The target is a winged helix-turn-helix domain-containing protein.

Target sequence: MTQAQWILDALKRGPITQMDALHGCGCFRLASRINDLRKAGHPIETKNKNLPNGKTVAEYHLKERTAAC

Starting minibinder sequence: GLDEVLRMFESSPELRKEFDEFLEDGGMSLEEMARLVKNNQRRLIRKMMEFDPDDDEEDFHFTAAAMLILARHIGNEELIEMLREVVKERMRRQ

The two are predicted to dock like this:
């Protein structure tokens, strides 16, 4: 299973961060994989997550496929 | 080998930027990340050994360089040796 596929599968279960990808599939470049998935047509949103240590990291969310409104 | 991976990393502004972004995205300092990788090193090495043939080869090299930098920062000689073996085995298969 490629890292991109693992990450897409994980996004279907809930939002993920760089650390989730690192622990899940050994991915050190989550932002790059997210960019690949966006290019493939996946609607992925980036949100900010505040950590207890005061730092802010990216959290990636898979939006529902565009359904008929 | 591994020394060549490190030199390529250190000579590439783009790769150095990506490493800094990795630390920032993880919300950790260099030392914090080095300790996390040490605590998980066998699992991370296993993921490198199981790298999918359809994955981008550049990601394997980036992973090797990033883990080497982290291991060297805290003197994690065990991880450095594990990285040397993994990189050697991957290059042998190619």
């Amino acid at each position: 299973m490629t890292q991109a596929q693992w990450i897409l599968d994980a996004l279907k279960r809930g939002p993920i961060t760089q650390m989730d990808a690192l622990h899940g599939c050994g991915c050190f470049r989550l932002a790059s994989r997210i960019n690949d998935l966006r290019k493939a047509g996946h609607p992925i949103e980036t949100k900010n997550k505040n950590l207890p240590n005061g730092k802010t990291v990216a959290e990636y969310h898979l939006k529902e496929r565009t359904a008929a409104c | 080998g591994l020394d060549e991976v490190l030199r390529m990393f250190e000579s590439s502004p783009e790769l150095r930027k990506e490493f800094d972004e990795f630390l920032e995205d993880g919300g950790m300092s260099l030392e914090e990340m080095a300790r996390l990788v040490k605590n998980n090193q066998r699992r991370l090495i296993r993921k490198m050994m199981e790298f999918d043939p359809d994955d981008d080869e550049e990601d394997f090299h980036f992973t090797a360089a990033a883990m080497l930098i982290l291991a060297r920062h805290i003197g994690n000689e065990e991880l450095i040796e594990m990285l040397r073996e993994v990189v050697k085995e991957r290059m042998r298969r190619q």

All structures and effects on binding described here are computed predictions, not measurements.

The first variant swaps Asp59 to Gln in helix 4 of the binder, where the aspartate forms salt bridges with target Arg29 and Arg33. Predicted affinity falls, and the starting design remains the reference. Gln59 hydrogen-bonds to and lies against target Arg33, but the salt bridges are gone, and binder Asp55 loses contact with target Gln3. A neutral amide is probably a poor substitute for a negative charge beside these arginines.

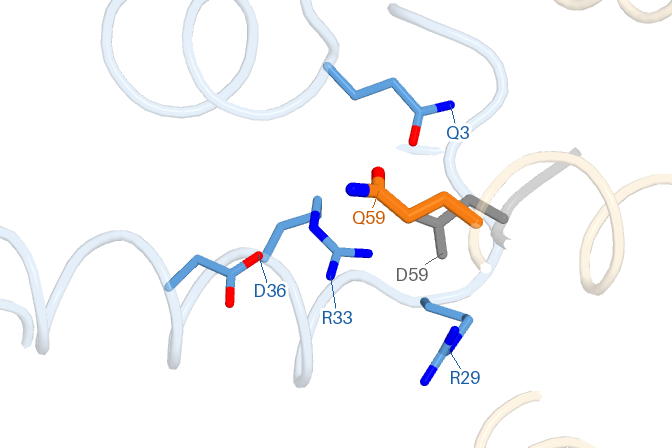
Asp59 to Gln with target Gln3, Arg29, Arg33 and Asp36, showing the old side chain in gray, the new one in orange and target residues in blue. Each close-up shows one of several predicted models, with close polar atoms joined by dashes; the discussion ignores those that don't recur across predictions.

The next change to the binder is Gly27 to Met, at a loop position whose backbone hydrogen-bonds to target Asn53. The predicted outcome is a decline in binding, so glycine stays. Met27 rests against target Leu51 and Asn53 without that hydrogen bond, and binder Arg43 loses target His23. Glycine may allow a backbone shape that is worth more than the added packing.

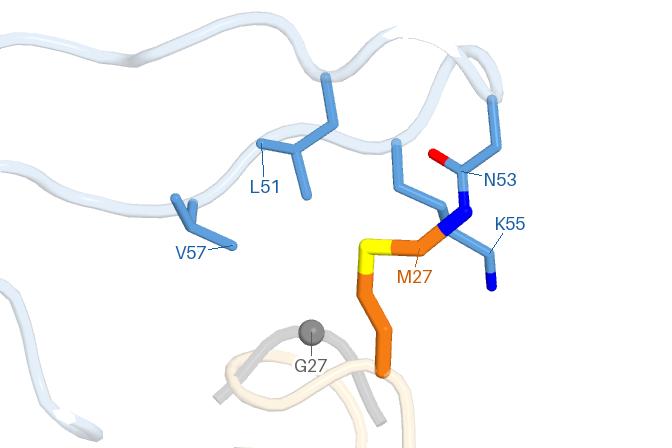
Gly27 to Met, with target Leu51, Asn53, Lys55 and Val57.

Binder Glu32 to Tyr alters a helix 3 residue with no steady target contact. Modelled binding after this swap is reduced, and the reference is unchanged. Tyr32 finds no lasting partner either, while binder Arg43 stops packing against target His23 and binder Asp52 loses target Met1. The local contacts do not explain these indirect losses.

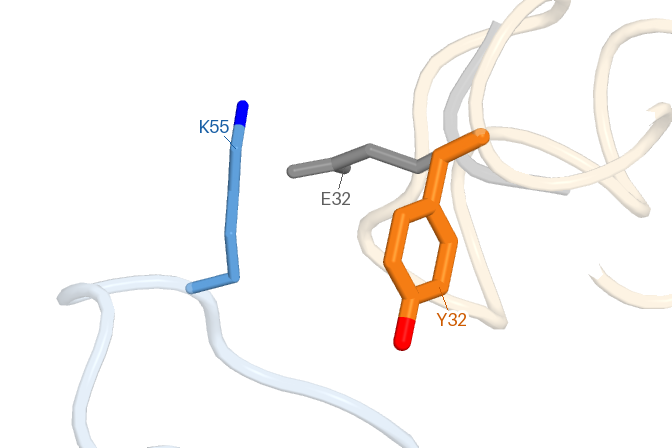
Glu32 to Tyr, with target Lys55.

Binder Glu58 to Gln removes a helix 4 charge that only grazes target Arg29. With this swap present, the binder's hold is expected to stay about the same, and the reference stands. Gln58 has no steady contact, and binder Arg43 again loses target His23. The charge at position 58 appears to matter much less than its neighbor at 59.

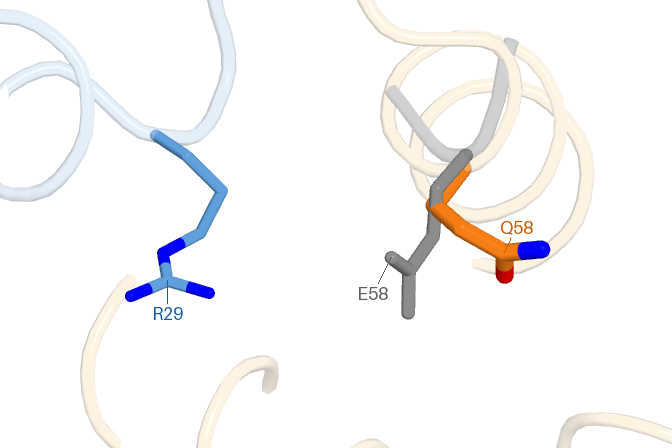
Glu58 to Gln, with target Arg29.

Another variant swaps binder Lys47 to His in helix 3. The lysine hydrogen-bonds to the backbone of target Gly24 and lies against target Cys25 and Gly26. Predicted affinity rises, and this variant becomes the reference. His47 keeps the packing and hydrogen-bonds to the backbone of target His23 instead, although binder Arg43 loses its hydrogen bond to that residue. A compact, largely neutral ring may suit this surface better than a flexible, charged chain.

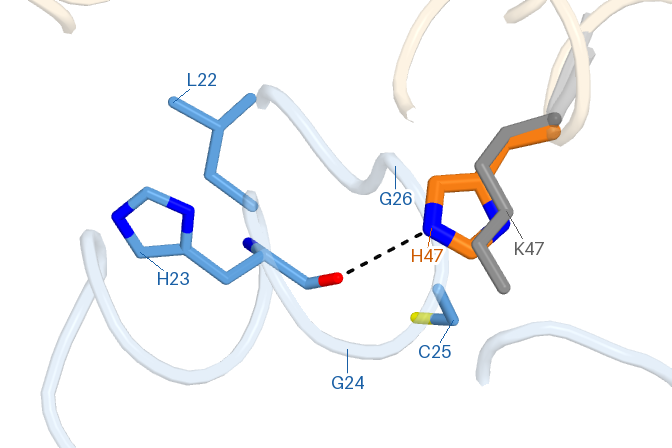
Lys47 to His, with target Leu22, His23, Gly24, Cys25 and Gly26.

Also in helix 3, the binder is changed by Leu36 to Tyr, replacing a side chain that sits against target Met19 and His23. The predicted outcome is a large improvement, and Tyr36 joins His47 in the reference. The tyrosine contacts target Met19 and Leu22 and hydrogen-bonds to target His23. Binder Met28 now reaches target Met19, and binder Arg43 regains its hydrogen bond to target His23. The broad ring probably covers this largely nonpolar face of the target helix more fully than leucine does.

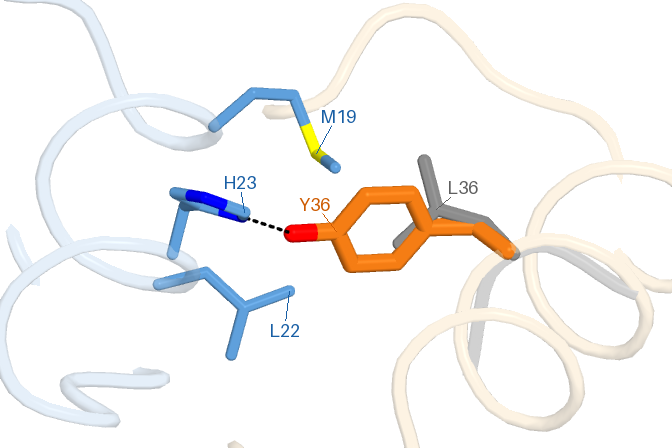
Leu36 to Tyr, with target Met19, Leu22 and His23.

Binder Tyr36 to Phe removes the hydroxyl from the residue that hydrogen-bonds to target His23 and packs against target Met19 and Leu22. Modelled binding is essentially unchanged, and tyrosine is retained. Phe36 touches the same target residues without the hydrogen bond, and binder His47 gains one to the backbone of target Gly24. This suggests that the ring supplies most of the benefit at position 36.

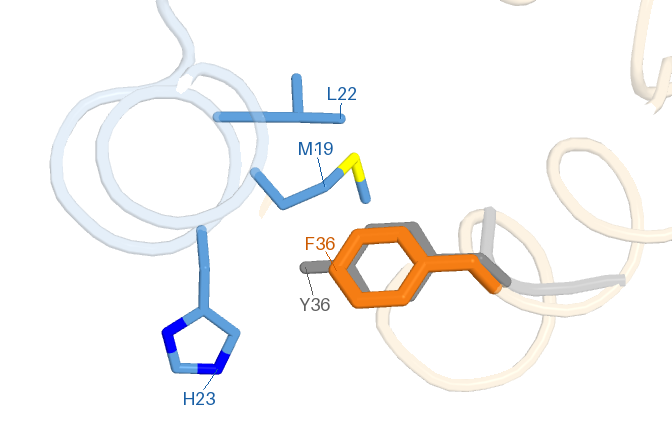
Tyr36 to Phe, with target Met19, Leu22 and His23.

The binder swaps Phe22 to Ala and Thr63 to Ala are made together. Phe22, in helix 2, contacts target Gln18, Leu22 and Phe28, and Thr63, in helix 4, also meets target Phe28. With both present, the binder's hold is expected to loosen greatly, and neither is carried forward. Ala22 only brushes target Gln18 and Phe28, whereas Ala63 keeps its contact. Binder Arg43 also loses its hydrogen bonds to target His23. A gap left by the phenyl ring is the likeliest cause, though the pairing does not isolate it.

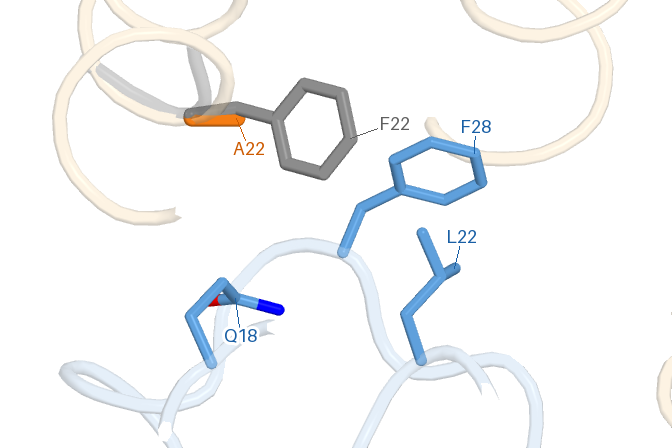
Phe22 to Ala, with target Gln18, Leu22 and Phe28.

The following variant combines binder Glu18 to Met and Phe62 to Glu. Glu18, in helix 2, forms a salt bridge with target Arg29, and Phe62, in helix 4, lies against target Phe28 and Arg29. Predicted affinity drops sharply, and the reference stands. Met18 packs against target Arg29, while Glu62 takes over the salt bridge but does not touch target Phe28. Binder Arg43 loses its hydrogen bonds to target His23. Placing a charge beside a hydrophobic patch may be costly, but either swap could be responsible.

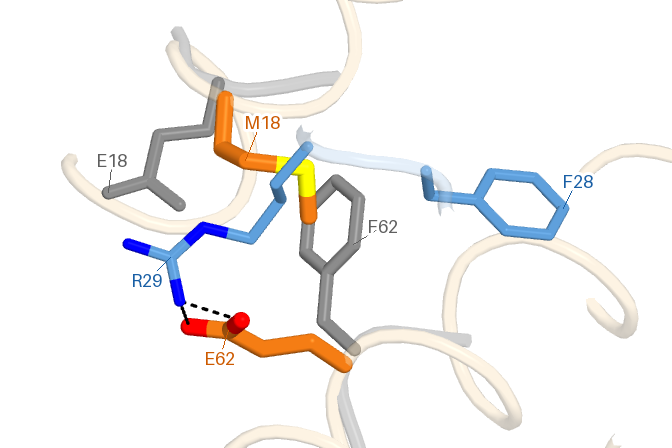
Phe62 to Glu and Glu18 to Met, with target Phe28 and Arg29.

A single change, binder His47 to Phe, replaces the ring that hydrogen-bonds to the backbone of target His23 and rests on target Cys25 and Gly26. The predicted outcome is no real change, so histidine stays. Phe47 lies along target His23 through Gly26 with no hydrogen bond, and binder Arg43 loses one to target His23. Wider packing may offset these losses, consistent with a site that accepts either ring in preference to lysine.

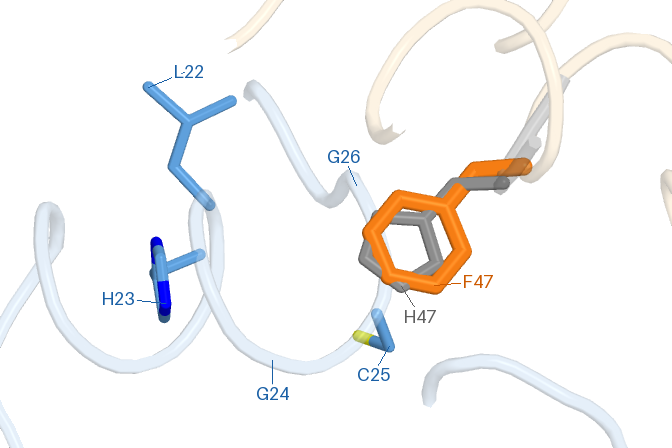
His47 to Phe, with target Leu22, His23, Gly24, Cys25 and Gly26.

Binder Phe51 to Asn is paired with Phe62 to Trp. Phe51, in a loop, has only marginal contact with target Gln3, while Phe62 contacts target Phe28 and Arg29. Modelled binding is strongly reduced, and both swaps are dropped. Asn51 has no steady partner, Trp62 keeps the old contacts, and binder Tyr36 loses its hydrogen bond to target His23. These small differences do not explain so large a loss. Crowding by tryptophan and a less stable loop are both possible.

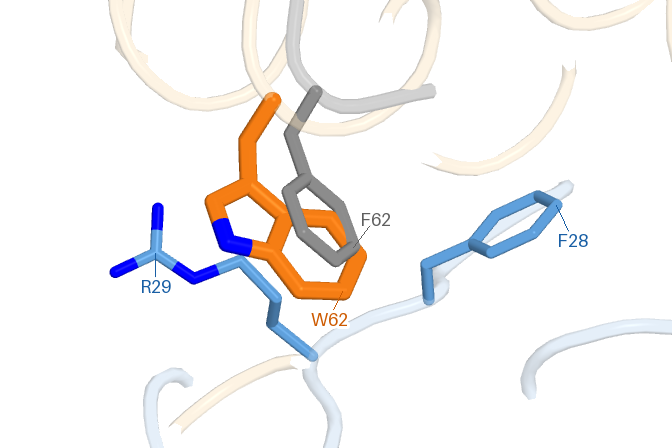
Phe62 to Trp, with target Phe28 and Arg29.

Binder Glu21 to Arg is combined with Thr63 to Ala. Glu21, in helix 2, has no steady target contact, and Thr63 sits against target Phe28. With both swaps present, the binder's hold is expected to tighten, and this variant becomes the reference. Arg21 makes no steady contact either, Ala63 still meets target Phe28, and binder Phe22 loses target Gln18. The contacts do not account for the gain, and neither swap can be credited alone. Because Ala63 is tolerated here, the earlier predicted loss points more firmly to Phe22 to Ala.

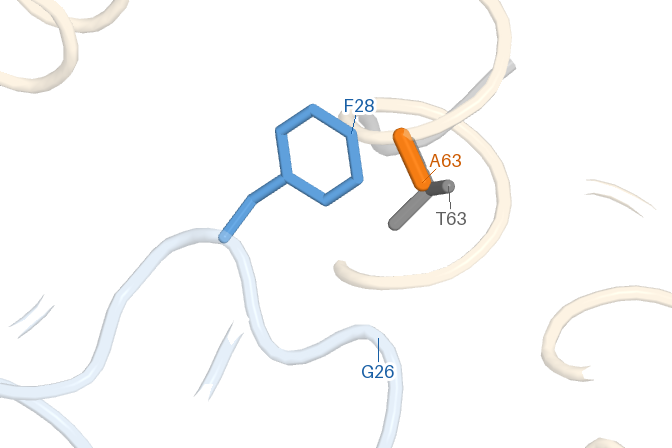
Thr63 to Ala, with target Gly26 and Phe28.

The next variant swaps binder Gly26 to Pro at the end of helix 2, where glycine lightly touches target Gln18, Met19, Leu51 and Val57. Predicted affinity falls steeply, and glycine is kept. Pro26 packs against target Met19, but binder Phe22 trades target Leu22 for Gln18, and binder Asp52 loses packing with target Met1 and Thr2. Proline restricts the backbone and lacks an amide hydrogen, so it probably distorts this closely fitted turn.

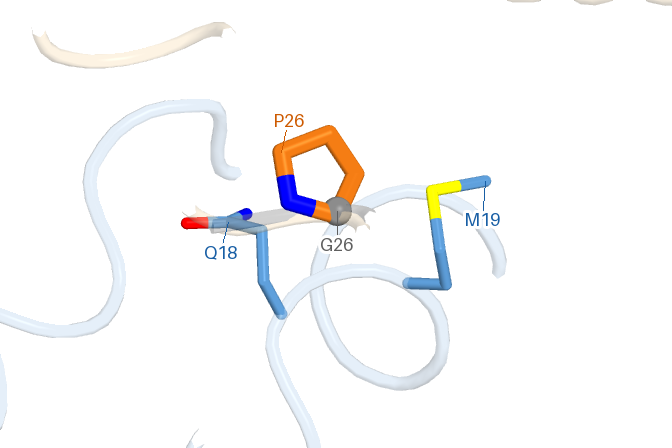
Gly26 to Pro, with target Gln18 and Met19.

The binder is then changed by Ala63 to Phe, enlarging the small residue that meets target Phe28. The predicted outcome is a large decline, and alanine stays. Phe63 contacts target Gly26 as well as Phe28, and binder His47 and Asp52 gain hydrogen bonds to the target backbone. These additions do not explain a loss. A site that accommodates threonine or alanine may simply be too tight for a phenyl ring.

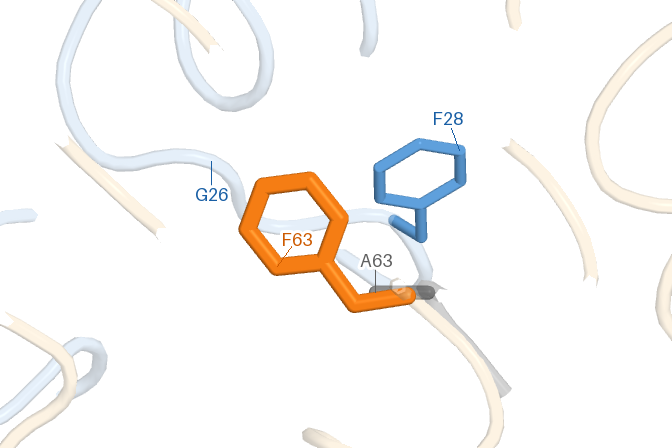
Ala63 to Phe, with target Gly26 and Phe28.

Binder Leu44 to Ile alters a helix 3 residue that packs against target Leu22. Modelled binding is about the same, and the reference keeps leucine. Ile44 reaches target Phe28 as well as Leu22, and binder His47 adds contacts with target Gly24. Either aliphatic shape seems to fill the space adequately.

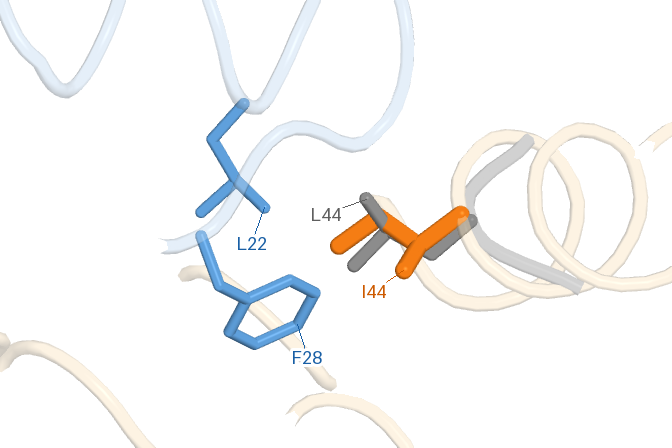
Leu44 to Ile, with target Leu22 and Phe28.

Binder Asn40 to Leu and Asp55 to Leu come together. Asn40, in helix 3, grazes target His23. Asp55, in a loop, contacts target Thr2 and Gln3 and hydrogen-bonds to the Gln3 backbone. With this pair present, the binder's hold is expected to weaken greatly, and the reference stands. Leu40 packs against target His23, which loses its hydrogen bond from binder Tyr36. Leu55 only skims target Gln3, and binder Asp52 loses target Met1. Disruption at the target's N-terminus is a plausible cause, although Leu40 may contribute.

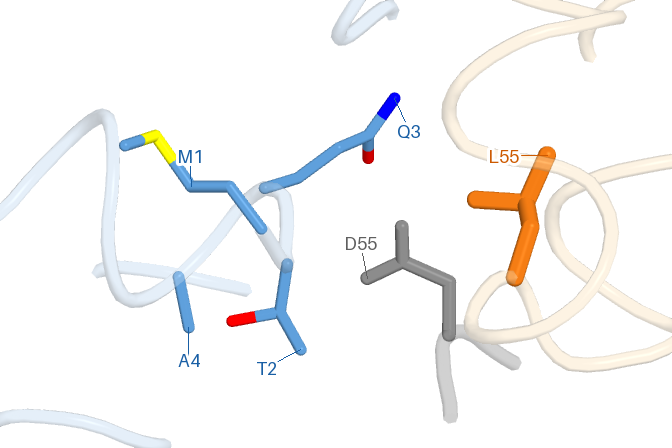
Asp55 to Leu, with target Met1, Thr2, Gln3 and Ala4.

Another variant pairs binder Asp55 to Gly with Glu81 to Arg. Asp55 engages target Thr2 and Gln3, whereas Glu81, in helix 5, has no steady target contact. Predicted affinity falls markedly, and neither swap is kept. Neither new residue contacts the target steadily, and binder Asp52 loses target Met1 and Thr2. Both variants lacking Asp55 suggest that it anchors this loop at the start of the target's first helix, a setting that suits a carboxylate, though neither isolates the effect.

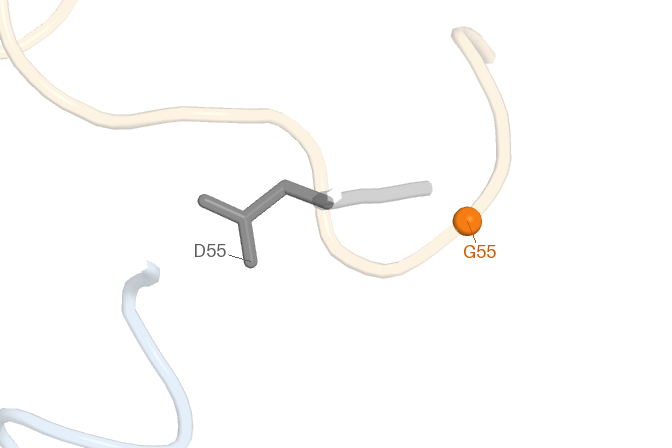
Asp55 to Gly, with the old binder laid onto the new pose and no target residue close enough to be drawn.

The binder next receives Glu18 to Ile and Asp52 to Glu. In the current reference, Glu18 only grazes target Arg29, while the loop residue Asp52 contacts target Met1 and Thr2 and hydrogen-bonds to the Met1 backbone. The predicted outcome is a large decline, and the reference is unchanged. Ile18 packs against target Arg29, and Glu52 holds target Met1 only backbone to backbone. Binder Asp55 loses its hydrogen bond to target Gln3. The longer acid may misalign the loop, but a cost from Ile18 cannot be excluded.

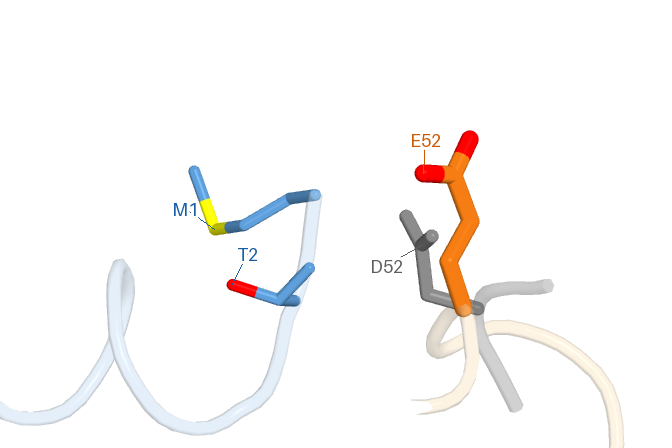
Asp52 to Glu, with target Met1 and Thr2.

Binder Phe62 to Ile replaces the ring lying against target Phe28 and Arg29. Modelled binding is roughly unchanged, and phenylalanine stays. Ile62 keeps only the contact with target Arg29. Touching target Phe28 from this position therefore appears dispensable, and losing that contact is unlikely by itself to explain the result for the Glu62 variant.

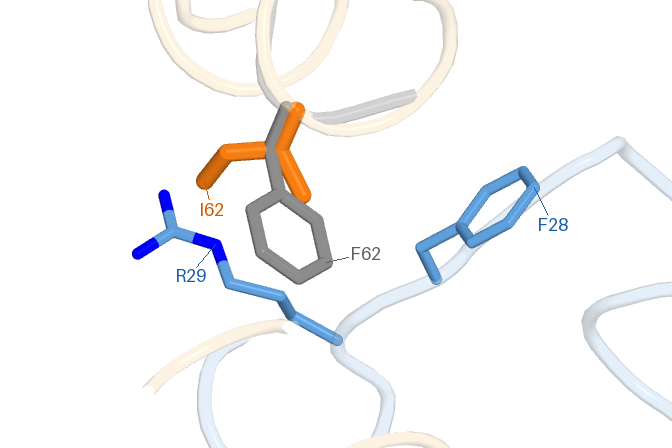
Phe62 to Ile, with target Phe28 and Arg29.

The best design overall carries Glu21 to Arg, Leu36 to Tyr, Lys47 to His and Thr63 to Ala. It is predicted to bind far better than the starting design, and its interface is modelled with confidence.

Final sequence: GLDEVLRMFESSPELRKEFDRFLEDGGMSLEEMARYVKNNQRRLIRHMMEFDPDDDEEDFHFAAAAMLILARHIGNEELIEMLREVVKERMRRQ

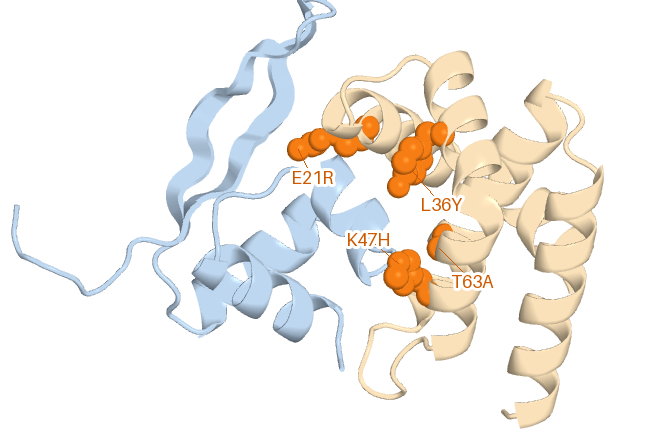
The final complex, with the target in pale blue, the binder in pale orange and side chains that differ from the start as orange spheres.

The predictions favor a binder that covers target Met19, Leu22 and Phe28 with well-fitted hydrophobic side chains. An aromatic ring at binder position 36 gives the clearest gain, with tyrosine and phenylalanine about equal. Binder Phe22 appears important, supported by Met28, Met33, Ala66, Met67 and leucine or isoleucine at 44. Position 62 accepts phenylalanine or isoleucine, while 63 favors a small residue. Along target His23 to Gly26, histidine or phenylalanine at binder position 47 is preferred to lysine.

Around this core, the predictions favor binder Asp59 facing target Arg29 and Arg33 and, less certainly, binder Asp52 and Asp55 holding target Met1 to Gln3. They disfavor neutralizing Asp59, disturbing that aspartate loop, replacing the glycines at binder positions 26 and 27 with rigid or bulky residues, and placing a large ring at 63. Added contacts alone are a poor guide to predicted affinity on this target.